# Side-chain preferences at a nanobody interface with a VapC ribonuclease

The target was a bacterial PIN domain ribonuclease of the VapC toxin family.

Target sequence: MTAVVDASAVMALMLGETGADTVAGIIRGSRMSAVNVSECCARGVERGASADAVLAILESYEITVVPFDLSYAIEAARLREPTRGQGASLGDRACLALARVQRLPMYTSDRRLADIDAGLAIDIRLIR

Starting nanobody, numbered sequentially along the chain: QVQLVETGGGLVQPGGSLRLSCTASGFTFSNSWFYWVRQAPGKGLEWLSGIFGNGGIISYARSVKGRFTISRDNAKNTLYLQMNSLQPDDTAVYFCVKLEVNRRTGRMTEYWGQGTQVTVSS

Structure prediction before any mutation:
Amino acid sequence: MTAVVDASAVMALMLGETGADTVAGIIRGSRMSAVNVSECCARGVERGASADAVLAILESYEITVVPFDLSYAIEAARLREPTRGQGASLGDRACLALARVQRLPMYTSDRRLADIDAGLAIDIRLIR
Amino acid sequence: QVQLVETGGGLVQPGGSLRLSCTASGFTFSNSWFYWVRQAPGKGLEWLSGIFGNGGIISYARSVKGRFTISRDNAKNTLYLQMNSLQPDDTAVYFCVKLEVNRRTGRMTEYWGQGTQVTVSS
Repeated sequence: MTAVVDASAVMALMLGETGADTVAGIIRGSRMSAVNVSECCARGVERGASADAVLAILESYEITVVPFDLSYAIEAARLREPTRGQGASLGDRACLALARVQRLPMYTSDRRLADIDAGLAIDIRLIR
Repeated sequence: QVQLVETGGGLVQPGGSLRLSCTASGFTFSNSWFYWVRQAPGKGLEWLSGIFGNGGIISYARSVKGRFTISRDNAKNTLYLQMNSLQPDDTAVYFCVKLEVNRRTGRMTEYWGQGTQVTVSS
């Protein structure tokens, strides 16, 4: 099963947090918006790594990076109102847009996002 | 203190093989990423292959898949990169890198070897 992952799911795997085993089981060949790749790299930089080192780990996971082009940007914008109550960031909406357009399950550690799947027909799976 | 030392570089003819070694001290393979990168003259870093901890995740860049094999020997604290079918554009300095994650603080630390030169030339 091909899946979409957000930065929180990938960071859980990198840091060995609760849910890491779930992510390890689906990470190879998963898809990730370029926006969420940037978030992962930035979180690693804040923690002392170089962006290149974090990118190397993402490459080791064999993640498929999906460009955040105009069509995904518009889809993310359309998701603003339906996700306003959860406070979904641009990064969250980029991930949701990818999952929605490609009809793939999305893995996240963010419990706020689990509440939005009822009306949007997005299969959102918590890793913990 | 973590130290990484690469060996096994050298001059080889096109089509030849080399085995690089990365001997490490002061670490365990669990909860750490180990990977090989290279830097060709005048170019940026290129990630080649990575292995996580106990070998649960192994992957390769498309440019080297099928030609290069990453492996480890836990008893010797050594990672290896077996390189087959070498071509002139494989000429580079090859580095072994460890990314360590402190589980309590979430701090990430990179450790780099000094690199080993590989030259593929007739």

All structures and binding outcomes came from computed models of the complex, and none was measured.

## CDR2 and CDR3 at target Ser60, Ser50 and Arg47

The starting nanobody served as the first template. The swap S59L replaced a CDR2 serine that lay against target Ser60 and Glu62. This design was predicted to bind much more weakly. No reliable pose emerged, perhaps because leucine was too bulky and nonpolar for this site.

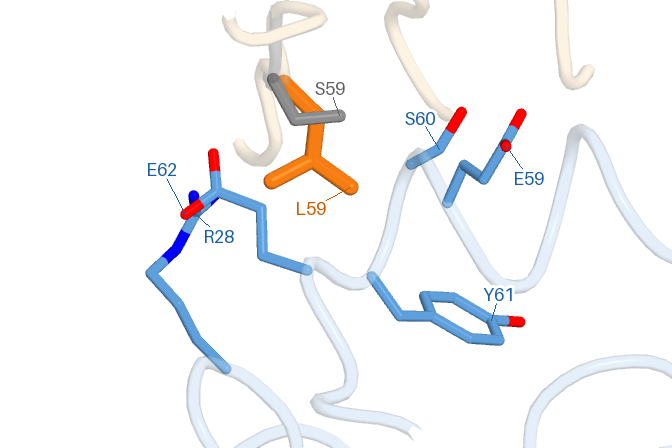
S59L on the template's pose, with the old side chain gray, the new one orange and target residues, including Ser60 and Glu62, blue. Throughout, dashed lines are the polar contacts of just the one model drawn; the text counts only contacts that most of the models share.

In CDR3, E110Y replaced a glutamate that touched target Ala53 and hydrogen-bonded to the backbone and side chain of target Ser50. A large predicted loss followed. The binder could not be placed with confidence, suggesting that a phenol could not replace the carboxylate as a hydrogen-bond acceptor.

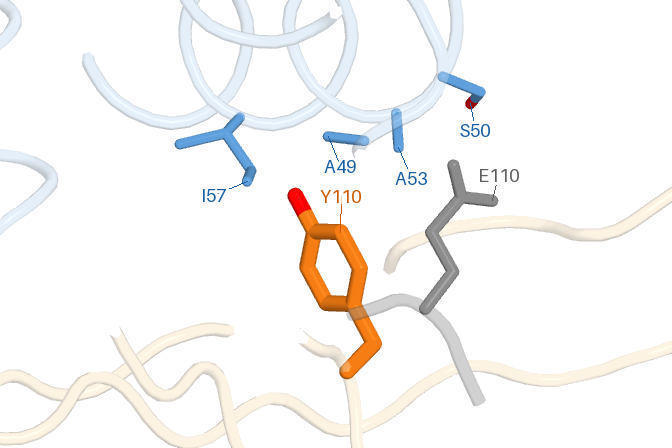
E110Y beside target Ser50 and Ala53.

R107D and M108E were made together in CDR3. Arg107 had grazed target Arg47, while Met108 had rested on target Met14, Arg47 and Ala49 and formed a backbone-to-backbone hydrogen bond with Arg47. The design scored far below the template. Its pose was uncertain; a charge in methionine's largely nonpolar site was a plausible cause, though neither swap was isolated.

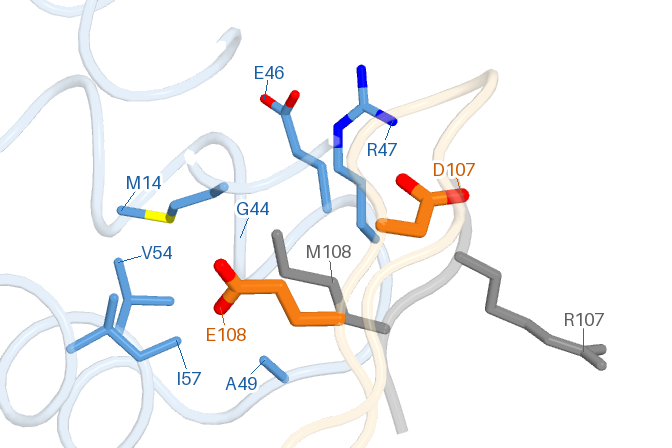
R107D and M108E on the template's pose, near target Met14, Arg47 and Ala49.

E110R reversed the charge of the glutamate bonded to target Ser50. Binding was predicted to be much worse. No dependable complex resulted, possibly because arginine donates hydrogen bonds where glutamate had accepted them.

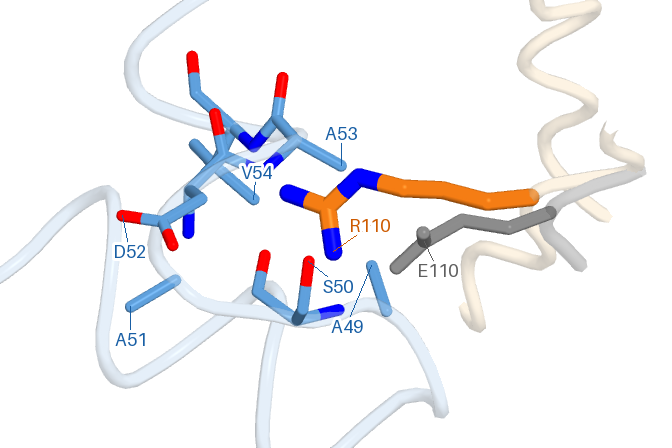
E110R on the template's pose, near target Ser50 and Ala53.

S59Q put a longer polar residue in place of the serine beside target Ser60 and Glu62. It scored far below the template. Its placement was unresolved, as with leucine, which pointed to size as the shared difficulty.

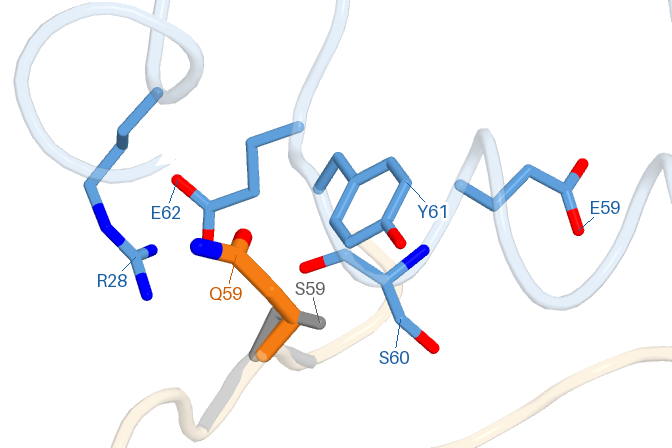
S59Q on the template's pose, near target Ser60 and Glu62.

## Nonpolar contacts around target Leu15, Ala56 and Met14

The next design combined I58W in CDR2 with V101Y in CDR3. The backbone of Ile58 had hydrogen-bonded to target Arg28, and Val101 had touched target Leu15. The predicted loss was large. Either ring might have crowded the interface, but there was no trustworthy pose to show it.

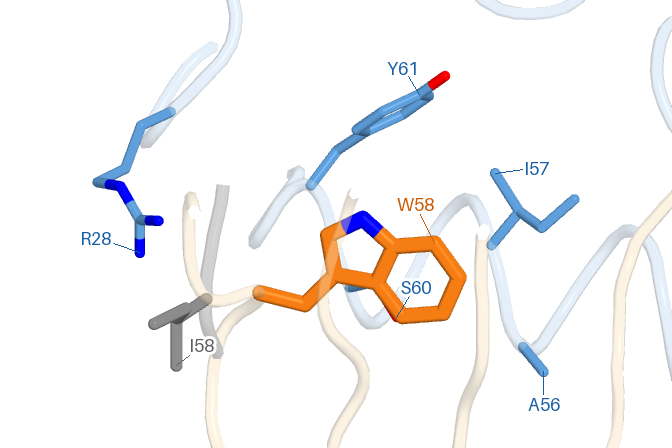
I58W on the template's pose, near target Arg28 and Ser60.

Y35V shortened a CDR1 residue lying on target Ala56, and the accompanying T105E altered a CDR3 residue that brushed target Arg47. The pair was predicted to bind far more weakly. The binding geometry was uncertain, and lost aromatic packing was only one possible explanation.

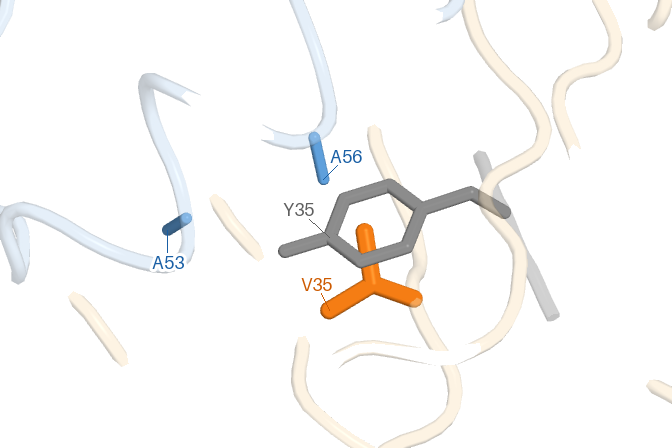
Y35V beside target Ala53 and Ala56.

M108F alone exchanged the methionine lying against target Met14, Arg47 and Ala49. This design was predicted to bind more tightly and became the template. Phe108 kept those contacts and the backbone bond, and also reached target Leu15 and Gly44. Binder Trp33 traded target Tyr61 for Met14, while binder Val101 left Leu15. The broad, rigid ring probably filled this nonpolar patch more completely than methionine had.

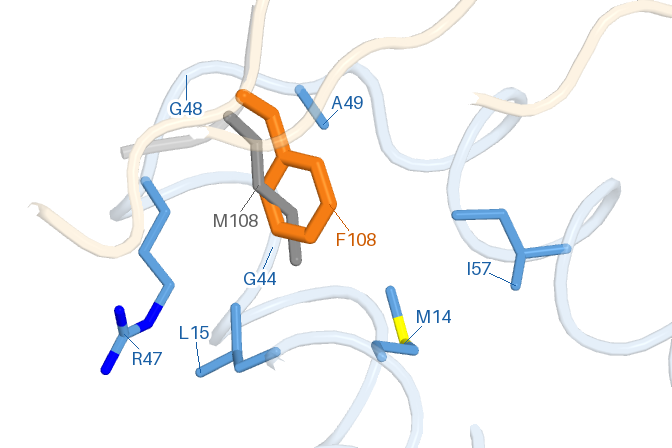
M108F among target Met14, Leu15, Gly44, Arg47 and Ala49.

W33D and G106K were then introduced together. Trp33 in CDR1 had covered target Met14 and Ile57, and Gly106 in CDR3 had bonded through its backbone to target Arg47. The design scored below the new template. Asp33 made no lasting contact, whereas Lys106 kept the bond and reached target Leu15 and Glu17. Other contacts shifted too, but losing the indole may have outweighed anything lysine added.

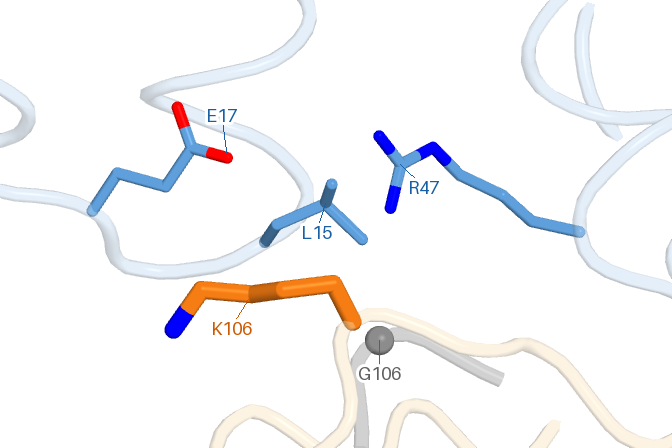
G106K beside target Leu15, Glu17 and Arg47.

W33F substituted a smaller ring for the tryptophan on target Met14 and Ile57. The result was a predicted loss. Phe33 retained only Ile57, suggesting that the larger indole was needed to span both residues.

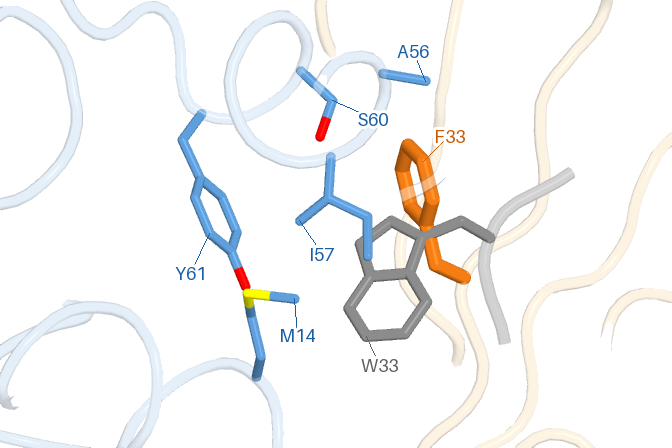
W33F beside target Met14 and Ile57.

## CDR3 along target Glu46 to Ser50, and accompanying CDR2 sites

G106D and R107F altered neighbours that both hydrogen-bonded to target Arg47; in this template, Arg107 also lay against Arg47 and bonded to the backbone of target Glu46. The design was predicted to bind much worse. It had no well-defined pose, perhaps through loss of glycine's flexibility, arginine's hydrogen-bond donors, or both.

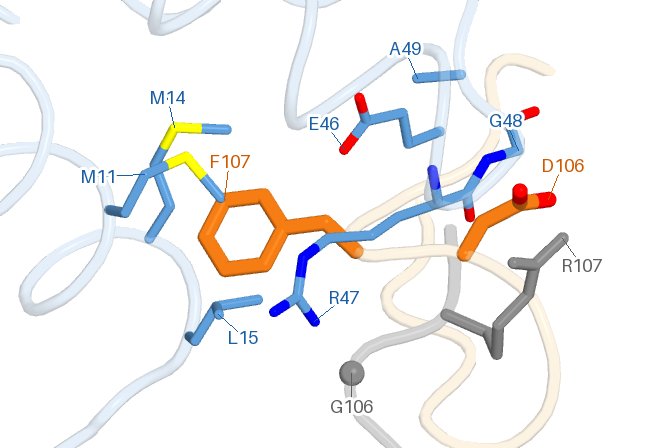
G106D and R107F on the template's pose, near target Glu46 and Arg47.

E110S shortened the glutamate that met target Ser50 and Ala53. It scored far below the template. Ser110 held no persistent contact, and binder Arg103 lost touch with target Gly16. Taken with the tyrosine and arginine designs, this implied a need for both glutamate's reach and its carboxylate.

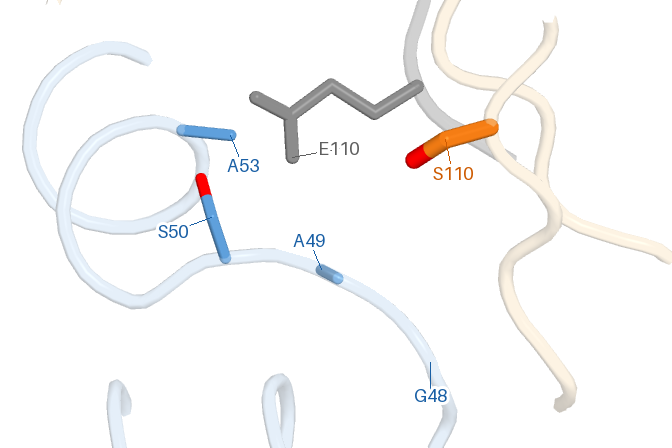
E110S beside target Ser50 and Ala53.

R107L replaced the arginine bonded to the backbone of target Glu46 and Arg47, while F108N replaced the ring on target Met14 and Leu15. Together they gave a large predicted loss. The model settled on no clear arrangement, plausibly because hydrogen bonding and nonpolar packing had been removed at once.

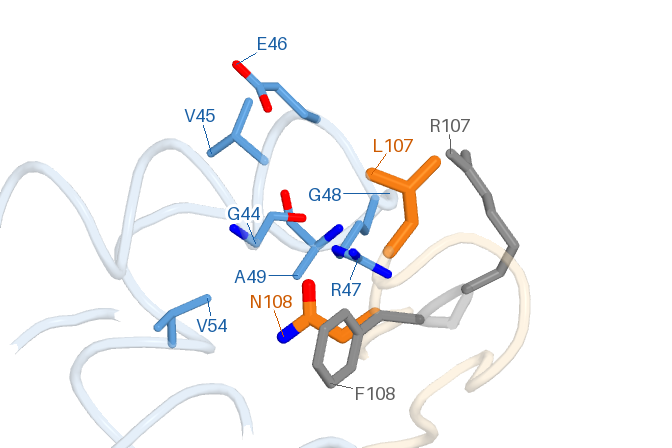
R107L and F108N on the template's pose, near target Glu46, Arg47 and Ala49.

S59T was paired with G106W. Binder Ser59 had touched target Ser60 and bonded to its backbone, and Gly106 had bonded to target Arg47. This design was predicted to bind more weakly. Trp106 kept its backbone bond and reached target Leu15 and Glu17, but Thr59 touched Ser60 without a hydrogen bond, and binder Trp33, Tyr35 and Trp47 each lost packing. The added contacts apparently did not make up for those losses.

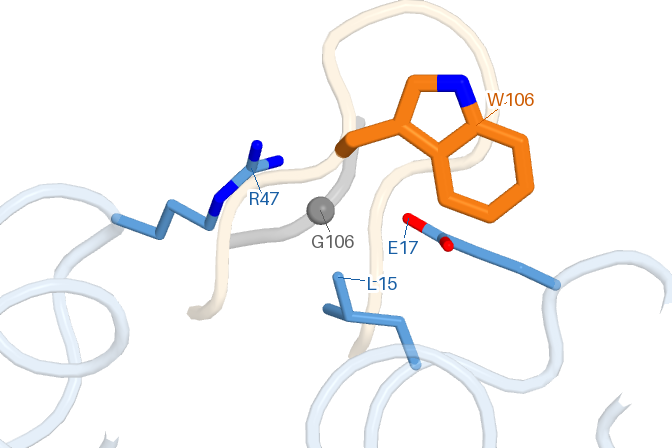
G106W beside target Leu15, Glu17 and Arg47.

I57Q changed a CDR2 residue that only skimmed target Arg28, and F108S removed the ring lying between target Met14 and Ala49. The predicted loss was large. No convincing pose was found; an underfilled site at binder position 108 was a likely reason, although the effects were not separable.

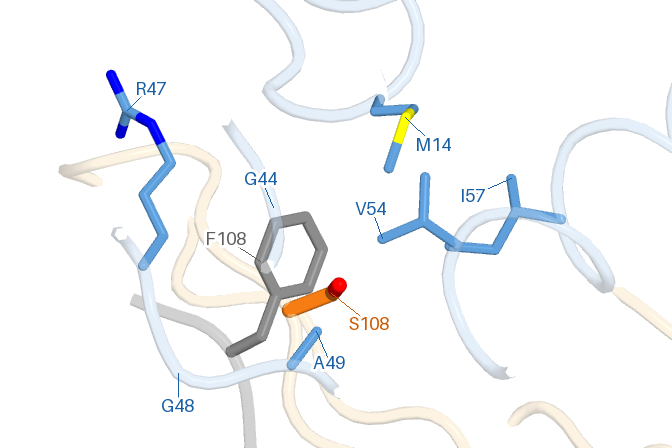
F108S on the template's pose, near target Met14, Arg47 and Ala49.

## The target helix from Asp52 to Tyr61

In CDR3, L99I reshaped a side chain on target Ala53 and Ile57, while R107S shortened the arginine bonded to target Glu46 and Arg47. The design scored below the template. Ile99 kept leucine's partners, but Ser107 scarcely reached Arg47, and binder Phe108 lost target Gly44. These contacts suggested, without proving, that the arginine's removal mattered more.

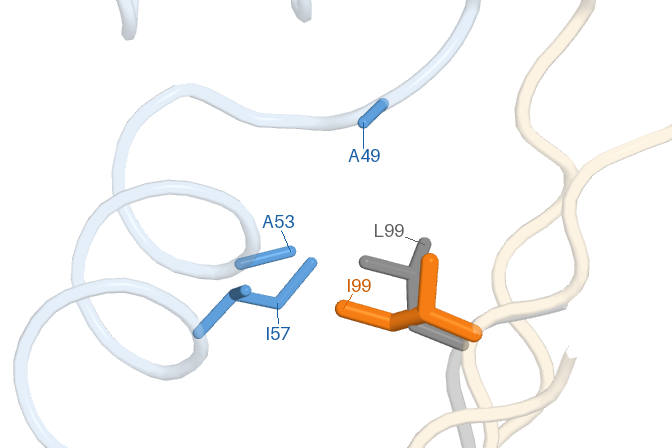
L99I beside target Ala53 and Ile57.

I57R and I58T replaced adjacent CDR2 isoleucines. In the template, Ile57 made only glancing contact with target Arg28, and Ile58 had no stable partner. The design was predicted to bind better, and both swaps were kept. Arg57 lay against target Ser60, which Thr58 just grazed. Binder Tyr35 moved from target Ala56 to Ala53, framework Trp47 moved from target Glu59 and Ser60 to Asp52, and binder Phe52 gained target Ala56. The predicted gain may have reflected this reseating along the helix and could not be assigned to either swap.

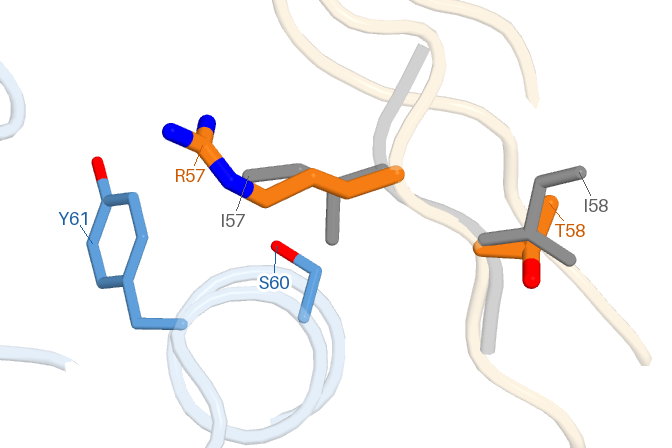
I57R and I58T near target Ser60 and Tyr61, with the previous binder laid onto the new pose.

## The interface as a whole

The best design carried I57R, I58T and M108F. It scored far above the starting nanobody, and its interface was predicted with moderate confidence.

Final sequence: QVQLVETGGGLVQPGGSLRLSCTASGFTFSNSWFYWVRQAPGKGLEWLSGIFGNGGRTSYARSVKGRFTISRDNAKNTLYLQMNSLQPDDTAVYFCVKLEVNRRTGRFTEYWGQGTQVTVSS

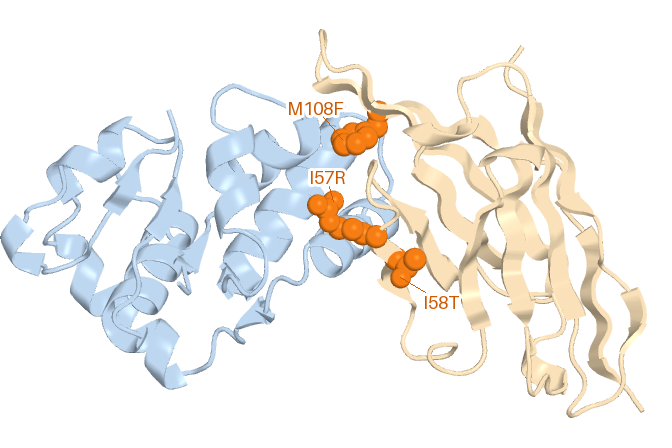
The final complex, with the target pale blue, the binder pale orange and the side chains changed by I57R, I58T and M108F as orange spheres.

The predictions favored large nonpolar side chains at two binder positions: phenylalanine at 108, against target Met14, Leu15, Arg47 and Ala49, and tryptophan at 33, spanning target Met14 and Ile57. They also favored keeping the CDR3 hydrogen bonds from Gly106 and Arg107 to target Arg47 and Glu46, and especially from Glu110 to target Ser50. In CDR2, they preferred a small serine at 59 and the polar pair Arg57 and Thr58 near target Ser60, with binder Tyr35, Trp47 and Phe52 lining the same helix.

Single swaps argued against replacing Glu110, enlarging Ser59 or shrinking Trp33. Paired swaps argued, less directly, against polar residues at 108, removing Arg107, or adding bulk at 106, where new contacts brought no predicted gain for the design as a whole.